Mutating a minibinder against DprA

The target is the DNA-processing protein DprA from Secundilactobacillus, possibly a single domain of it. Its binding site combines largely hydrophobic strands with neighbouring helices and loops rich in charged side chains.

Target sequence: MSIVDPEYPEMLKESFQPPIGLFYRGNIALLTATHLLAVIGTRTPTAYAYDCLEALLPEVVADQVVVVSGLARGIDSMSHRLTLNLGGHSIGVIGTGLDVTYPRENARLQDYMATHELVLSEYPRDAYGQKFHFVERNRIIAGLVETLLVIEAKKKKWDLDYCKPSAPK

Starting binder: MPNVLIVLGEGPSPYFEEALRRIARIIRENRDDPERADREMRRFYEAILEAFEDDDDDDDEFMIILAIIEFFRNRFRRRARQ

The two are predicted to dock like this:
């Protein structure tokens, strides 16, 4: 779909640098849901993250809120899987072409969502992920939603000298 | 109104806390000027992105901060157009 099509979400059109085109597989009507919630977070979650999602997502699903995430490992895939297990609906936004699976452990989840839910991509067929594709993908997630939920911004232990404010790099 | 909710399992790094404080400061200091808020947030976004490019580590905090900034920039844009 393109930015001039009636199916293109108005909220995304009003975002900064909206994608001119989006490729999709699945149920495009999910984009017209009354409420969309983005869930993002660390790729290396703890058991605490699962407990948080288990506490929060049942009410989200009960209110018919559609969960939007990026199909990455960790919080993204936990949020998708838990939402679907609760009988809710979910949208995935990916940094690859729709025919490319990344990460490989999410291949079945991505295929299920592409068939029964919705998967979006700004990238053409056969596009493999690059570091900046995931930054660019995140702007679409942020542009689709009224509320952003961040679960666990866990950092690997950094060099503490690198973490200084204002340190030039 | 659109909101950001943050649930942290372990205490955030000092870098992440400082980034959140800077985002909050930009929002607070520019409540009546969404275009200036967006310009300041863009400068911060570019600094974070440059640090992300220079760092070979897998860094969820950079990706999360960039997404939070994108979310607020969208909000500033919508307010400026009203």
């Amino acid at each position: 779909m393109s930015i001039v099509d009636p199916e293109y979400p108005e909220m995304l059109k009003e975002s900064f640098q909206p994608p001119i085109g989006l490729f999709y597989r699945g149920n495009i009507a999910l984009l017209t849901a009354t409420h969309l919630l983005a869930v993002i977070g660390t790729r290396t979650p703890t058991a605490y993250a699962y407990d948080c999602l288990e506490a929060l997502l049942p009410e989200v699903v009960a209110d018919q809120v559609v969960v939007v995430s990026g199909l990455a490992r960790g919080i993204d895939s936990m949020s998708h899987r838990l939402t679907l297990n609760l009988g809710g609906h979910s949208i995935g936004v990916i940094g690859t072409g729709l025919d490319v699976t990344y990460p490989r452990e999410n291949a079945r989840l991505q295929d299920y969502m592409a068939t029964h839910e919705l998967v979006l991509s700004e990238y053409p067929r056969d596009a493999y992920g690059q570091k900046f594709h995931f930054v660019e993908r995140n702007r679409i997630i942020a542009g689709l939603v009224e509320t952003l939920l961040v679960i666990e911004a866990k950092k690997k232990k950094w060099d503490l000298d690198y973490c200084k404010p204002s340190a030039p790099k | 109104m659109p909101n950001v909710l943050i649930v942290l399992g372990e205490g955030p790094s000092p870098y992440f806390e400082e980034a959140l404080r800077r985002i909050a400061r930009i929002i607070r200091e520019n409540r009546d000027d969404p275009e200036r808020a967006d310009r300041e947030m863009r400068r911060f976004y570019e600094a974070i992105l440059e640090a992300f490019e220079d760092d070979d580590d897998d860094d969820d905090e950079f990706m999360i901060i960039l997404a939070i900034i994108e979310f607020f920039r969208n909000r500033f844009r919508r307010r400026a157009r009203q």

The binder has 82 residues, so higher numbers always belong to the target. Its Asn3, Leu5 and Val7 form backbone hydrogen bonds along target residues 148 to 152, while its third helix supplies much of the side-chain contact.

Nothing here is measured in a laboratory: every structure and every effect is a computed prediction. Each step mutates the template, meaning the best binder so far, and only improvements carry forward.

1. Proline goes in place of Leu5, which lies against Leu149 and hydrogen-bonds to the backbones of Leu148 and Val150. Predicted target engagement is comparable to the template's. Proline, lacking an amide hydrogen, loses the Leu148 bond, but a new contact with Thr147 may compensate.

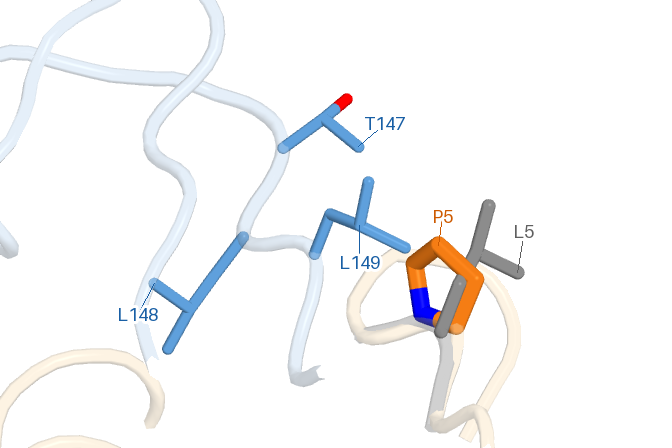
Proline (orange) in place of Leu5 (gray), with target Thr147, Leu148 and Leu149 (blue). Here and below, any dashes link polar atoms that lie close in one sampled model; the text goes by what most predictions agree on, which may be fewer bonds.

2. Alanine goes in place of Leu66, which meets Val135 from the third helix. With this mutation, expected affinity is about unchanged. Alanine makes no lasting contact, while binder Arg75 gains a hydrogen bond to the Glu146 backbone. The leucine contact appears dispensable.

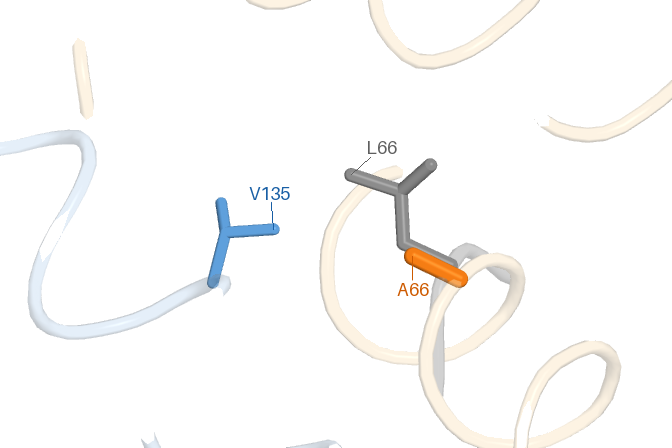
Alanine in place of Leu66, with target Val135.

3. Valine goes in place of Phe71, a third-helix residue lying across Val145 to Leu148. Against the template, the prediction is far better, and the mutation is kept. Valine nestles against Ala142 and Leu148, and binder Leu49 reaches Val135. A smaller hydrophobic side chain probably lets the helix seat more comfortably.

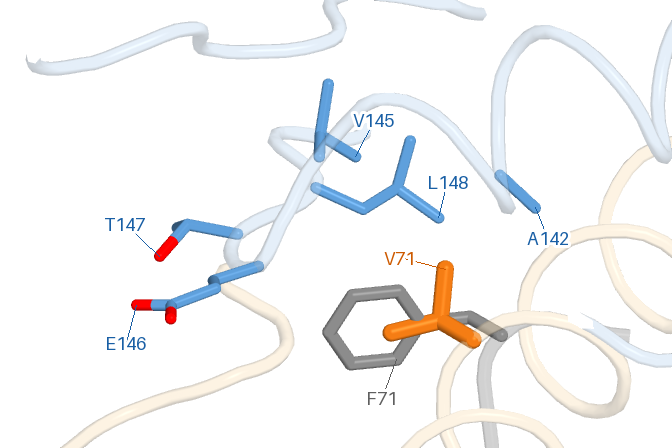
Valine in place of Phe71, with target Ala142 and Val145 to Leu148.

4. The N-terminal stretch takes alanine in place of Val4, glycine in place of Leu8 and alanine in place of Glu10. Val4 grazes Leu148, Leu8 rests on Glu152 and Ala153, and Glu10 has no stable partner. The modelled complex seems more loosely bound. Gly8 makes only glancing contacts and the alanines add none, though the loss cannot be assigned to one mutation.

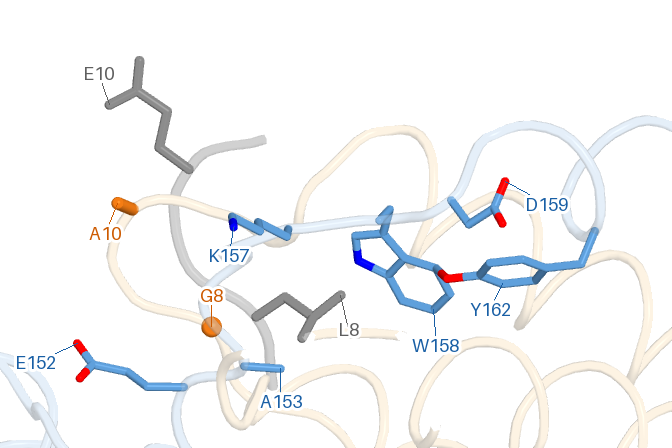
Glycine in place of Leu8 and alanine in place of Glu10, with target residues including Glu152, Ala153 and Trp158.

5. Lysine goes in place of Arg77, which meets target Phe16 from the third helix. Computed engagement is comparable to the template's. Lysine contacts target Glu14 and Ser15, hydrogen-bonding to the latter's backbone, in what looks like an even exchange that preserves the charge.

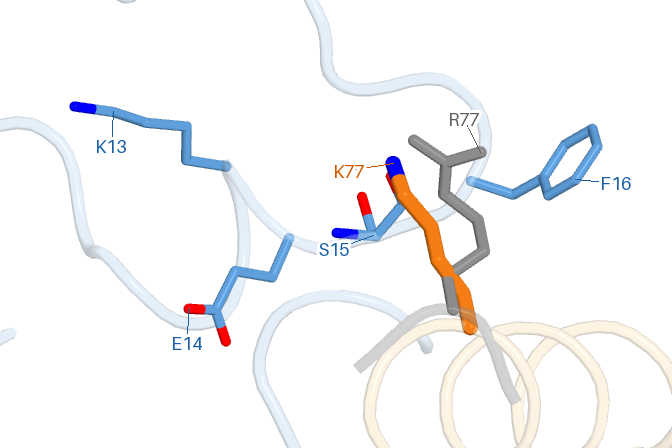
Lysine in place of Arg77, with target Lys13 to Phe16.

6. Alanine goes in place of Pro12, a loop residue without lasting contact, and glutamine in place of Glu70, which leans on Arg139. With both present, predicted affinity is higher, and this becomes the template. Ala12 brushes Ala153, while Gln70 spans target Phe16, Arg139 and Ala142. A neutral amide may suit this partly nonpolar patch, but either mutation could be responsible.

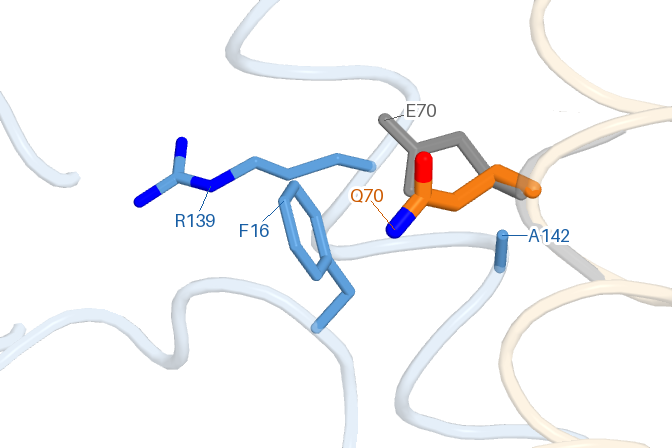
Glutamine in place of Glu70, with target Phe16, Arg139 and Ala142.

7. This step puts glycine in place of Ala12, glutamate in place of Asp57 and phenylalanine in place of Leu66. The old residues touch Ala153 (lightly), Lys156 and Val135, respectively. The prediction comes out worse than the template's. Glu57 leaves Lys156 to graze Lys131, Phe66 stays on Val135, and binder Val7 loses target Tyr48. Lost contacts or a more flexible loop could contribute.

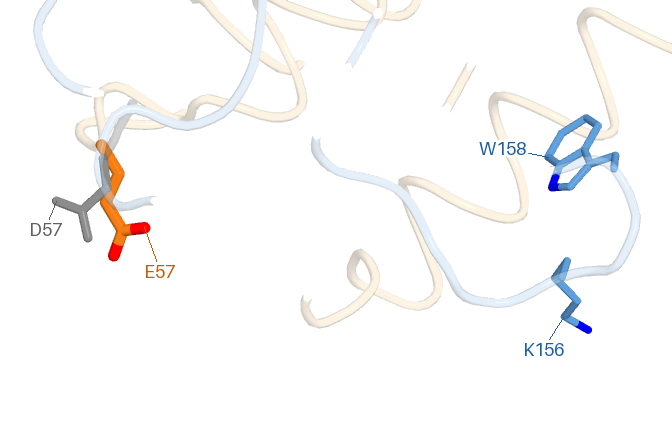
Glutamate in place of Asp57, with target Lys156 and Trp158.

8. Isoleucine goes in place of Val4, which skims Leu148 and Val150. The modelled complex seems more loosely bound. Isoleucine presses on Leu148, but the binder shifts and its Asn3 loses a hydrogen bond to the Glu146 backbone. The extra bulk may disturb the fit along the strand.

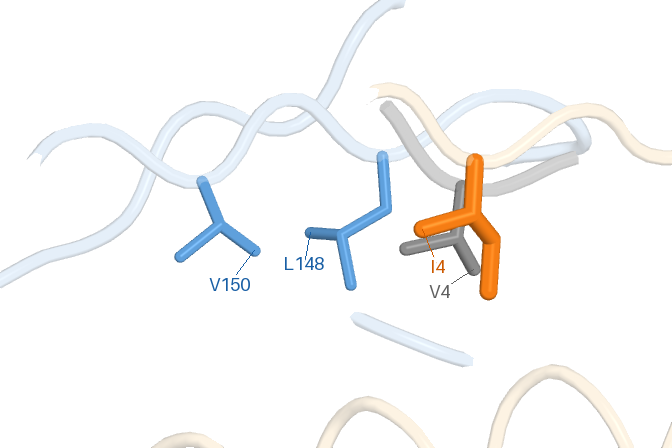
Isoleucine in place of Val4, with target Leu148 and Val150.

9. Glutamate goes in place of Phe52, a second-helix residue that covers Lys131 and Val135 and hydrogen-bonds to that lysine through its backbone. Predicted engagement is reduced. Glu52 forms a salt bridge with Lys131 but leaves Val135, and binder Asp55 loses its bond to the lysine. The charge pair apparently cannot replace the aromatic packing.

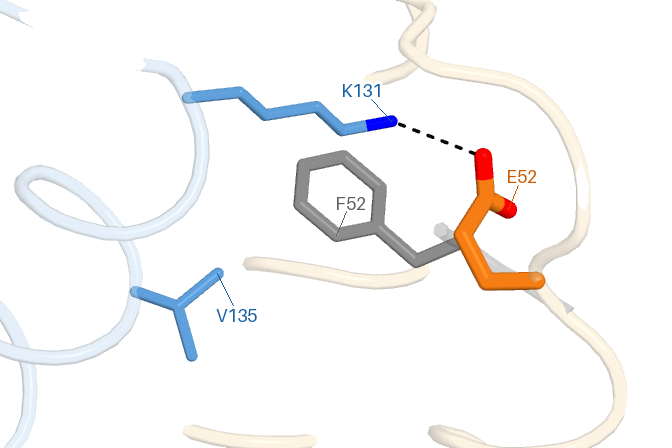
Glutamate in place of Phe52, with target Lys131 and Val135.

10. The third helix takes histidine in place of both Ile64 and Arg78. Ile64 sits among target Ile40, Gly41, Val150 and Ala153, while Arg78 grazes target Met11 and Glu14. Expected affinity is lower. His64 hydrogen-bonds to the target's Gly41 backbone but loses Ala153, and binder Asp60 loses its bond to target Thr42. A polar ring may fit this hydrophobic pocket poorly, although His78 could also matter.

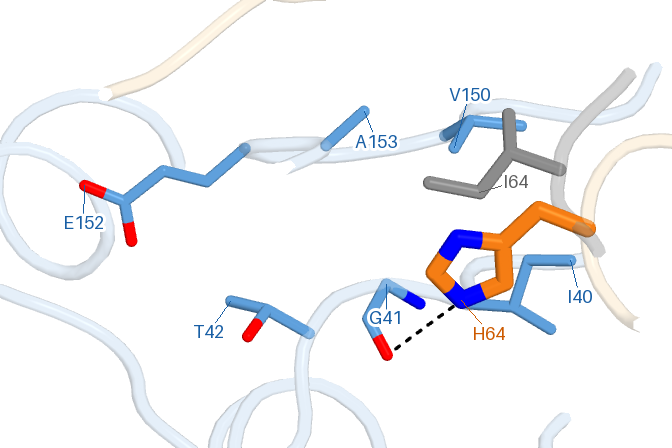
Histidine in place of Ile64, with target residues including Ile40, Gly41, Val150 and Ala153.

11. Valine goes in place of Ile6, which rests on Val150, and glutamate in place of Gln70, which contacts target Phe16, Arg139 and Ala142. The prediction is roughly equivalent, so the template stays. Val6 retains Val150, while Glu70 keeps only Arg139. This leaves glutamine's share of the gain in step 6 uncertain.

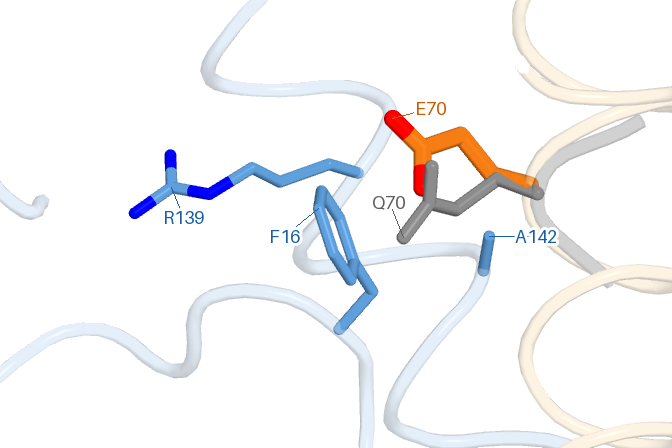
Glutamate in place of Gln70, with target Phe16, Arg139 and Ala142.

12. Glutamate goes in place of Leu66, the neighbour of Val135. The computed complex seems more loosely bound. Glu66 still meets Val135, but binder Phe52 loses its hold on Lys131 and Val135. Since alanine is tolerated here, the likely cost is placing a charge beside a hydrophobic patch.

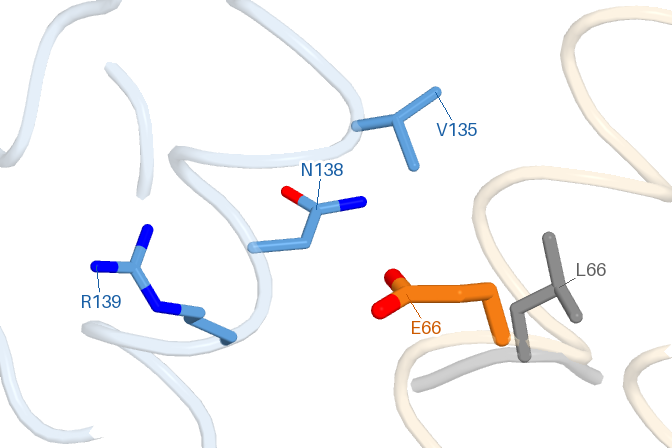
Glutamate in place of Leu66, with target Val135, Asn138 and Arg139.

13. This step puts proline in place of Leu5, glycine in place of Leu8 and leucine in place of Met63. Leu5 pairs with the target strand, Leu8 brushes target Tyr48 and Ala153, and Met63 meets Phe134 from the third helix. Predicted engagement is improved, and all three enter the template. Pro5 repeats its earlier contacts, Gly8 touches only lightly, and Leu63 covers both Phe134 and Val135. Leucine is a plausible contributor, given steps 1 and 4, but it is not tested alone.

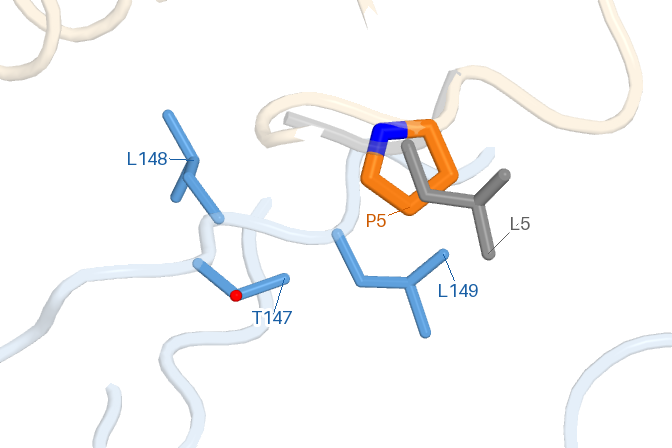
Proline in place of Leu5, with target Thr147, Leu148 and Leu149.

14. Proline goes in place of Gly11, a loop residue skimming Ala153 to Lys155, and asparagine in place of Tyr45, which grazes Val135 from the second helix. With both present, predicted affinity is lower. Neither new residue holds a contact. Such faint interactions explain little, and altered loop shape or binder packing may be involved.

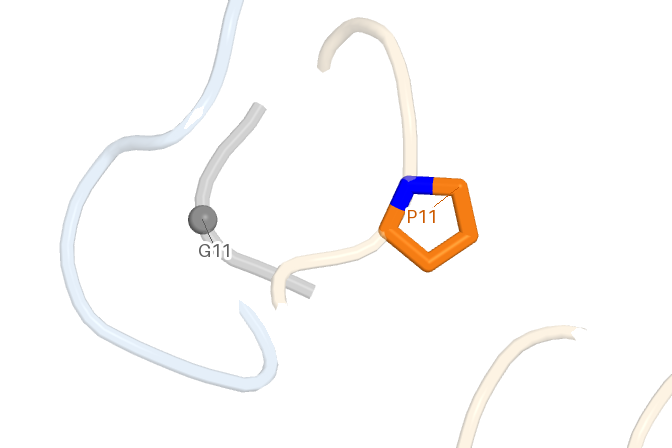
Proline in place of Gly11, with the old binder laid onto the new pose and no target residue near enough to draw.

15. Aspartate goes in place of Gly11, beside Ala153 to Lys155, and tyrosine in place of Leu66, on Val135. Against the template, the computed result is worse. Asp11 forms a backbone hydrogen bond with Lys155 and Tyr66 extends to Asn138 and Arg139, but binder Gln70 loses target Phe16 and Ala142. The larger ring may crowd its neighbour, or the loop may need glycine.

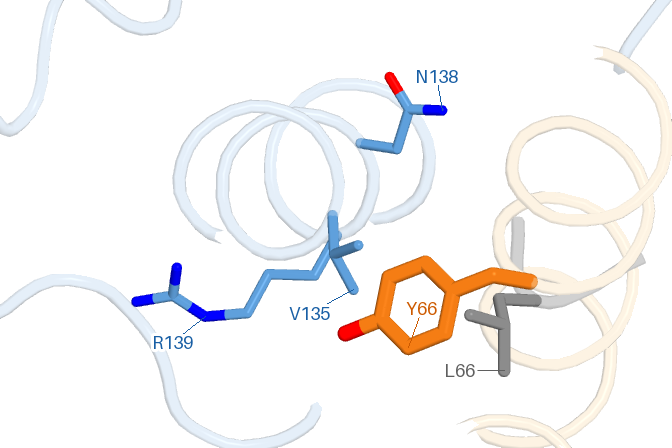
Tyrosine in place of Leu66, with target Val135, Asn138 and Arg139.

16. The binder takes threonine in place of its first-helix Phe16, tyrosine in place of Asp55 and glutamate in place of Asp59. That phenylalanine rests on Ala153, Asp55 hydrogen-bonds through its backbone to Lys131, and Asp59 brushes target Arg43 and Lys131. The modelled complex seems far more loosely bound. Thr16 only grazes Ala153, Tyr55 keeps the backbone bond, and Glu59 skims target Arg43. Lost aromatic packing or less negative charge near basic target residues could be responsible.

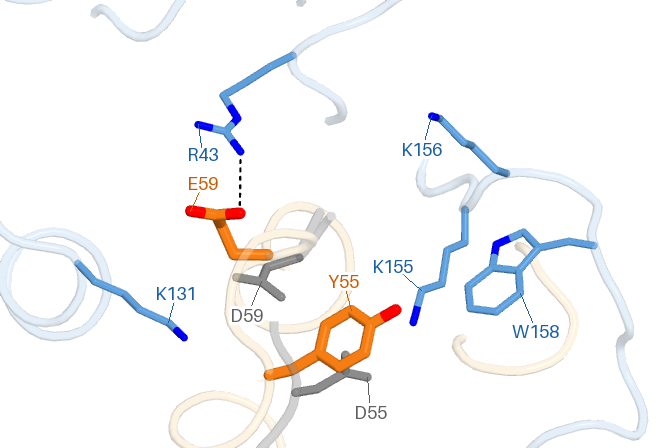
Tyrosine in place of Asp55 and glutamate in place of Asp59, with target residues including Arg43 and Lys131.

17. This step puts glutamine in place of Gly11, aspartate in place of Ala12 and serine in place of Ile64. Both loop residues lightly touch the Ala153 region, while Ile64 fills the pocket between target Ile40, Gly41, Val150 and Ala153. Predicted engagement is greatly reduced. Gln11 and Asp12 have no steady partners, and Ser64 scarcely reaches the pocket walls. An underfilled pocket is a likely cause, though the loop mutations may add to it.

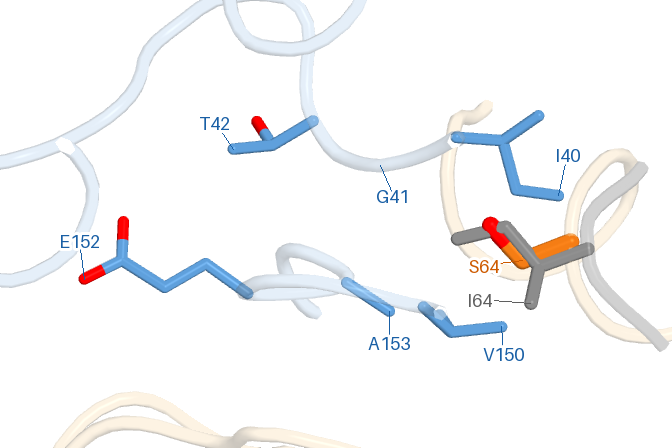
Serine in place of Ile64, with target residues including Ile40, Gly41, Val150 and Ala153.

The best design is the template from step 13, predicted to bind far better than the start. It carries Pro5, Gly8, Ala12, Leu63, Gln70 and Val71.

Final binder: MPNVPIVGGEGASPYFEEALRRIARIIRENRDDPERADREMRRFYEAILEAFEDDDDDDDEFLIILAIIQVFRNRFRRRARQ

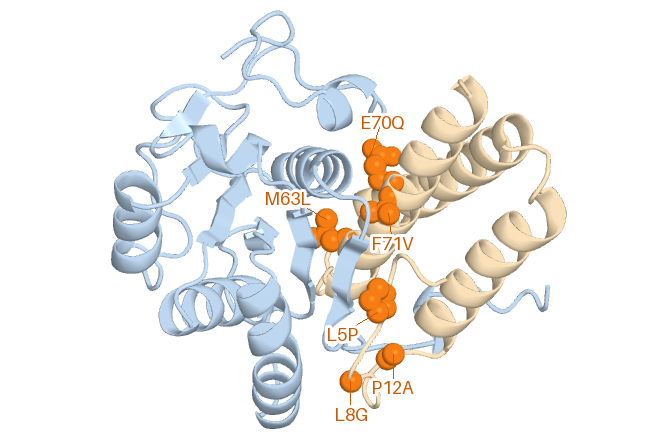
The final complex, with the target pale blue, the binder pale orange and side chains that differ from the start as orange spheres.

The predictions favor a binder that pairs its backbone at positions 3, 5 and 7 with the target strand and presents well-sized hydrophobic side chains from its third helix. The clearest preference is for compact valine over phenylalanine at 71, against Ala142 and Leu148. The favored design also has Ile64 in the pocket by Val150, Leu63 on Phe134 and Val135, and, from the second helix, aromatic Phe52 over Lys131 and Val135. Its Asp58 and Asp60 form salt bridges with target Arg43, though neither is tested by mutation. Binder position 66 accepts leucine or alanine, and 77 accepts arginine or lysine.

The predictions disfavor glutamate at binder positions 52 and 66, beside Val135, and the bulkier isoleucine at 4. On the weaker evidence of combined mutations, they also argue against polar residues at 64, aromatic rings at 66, replacing Gly11, and changing binder Phe16 together with the acidic loop.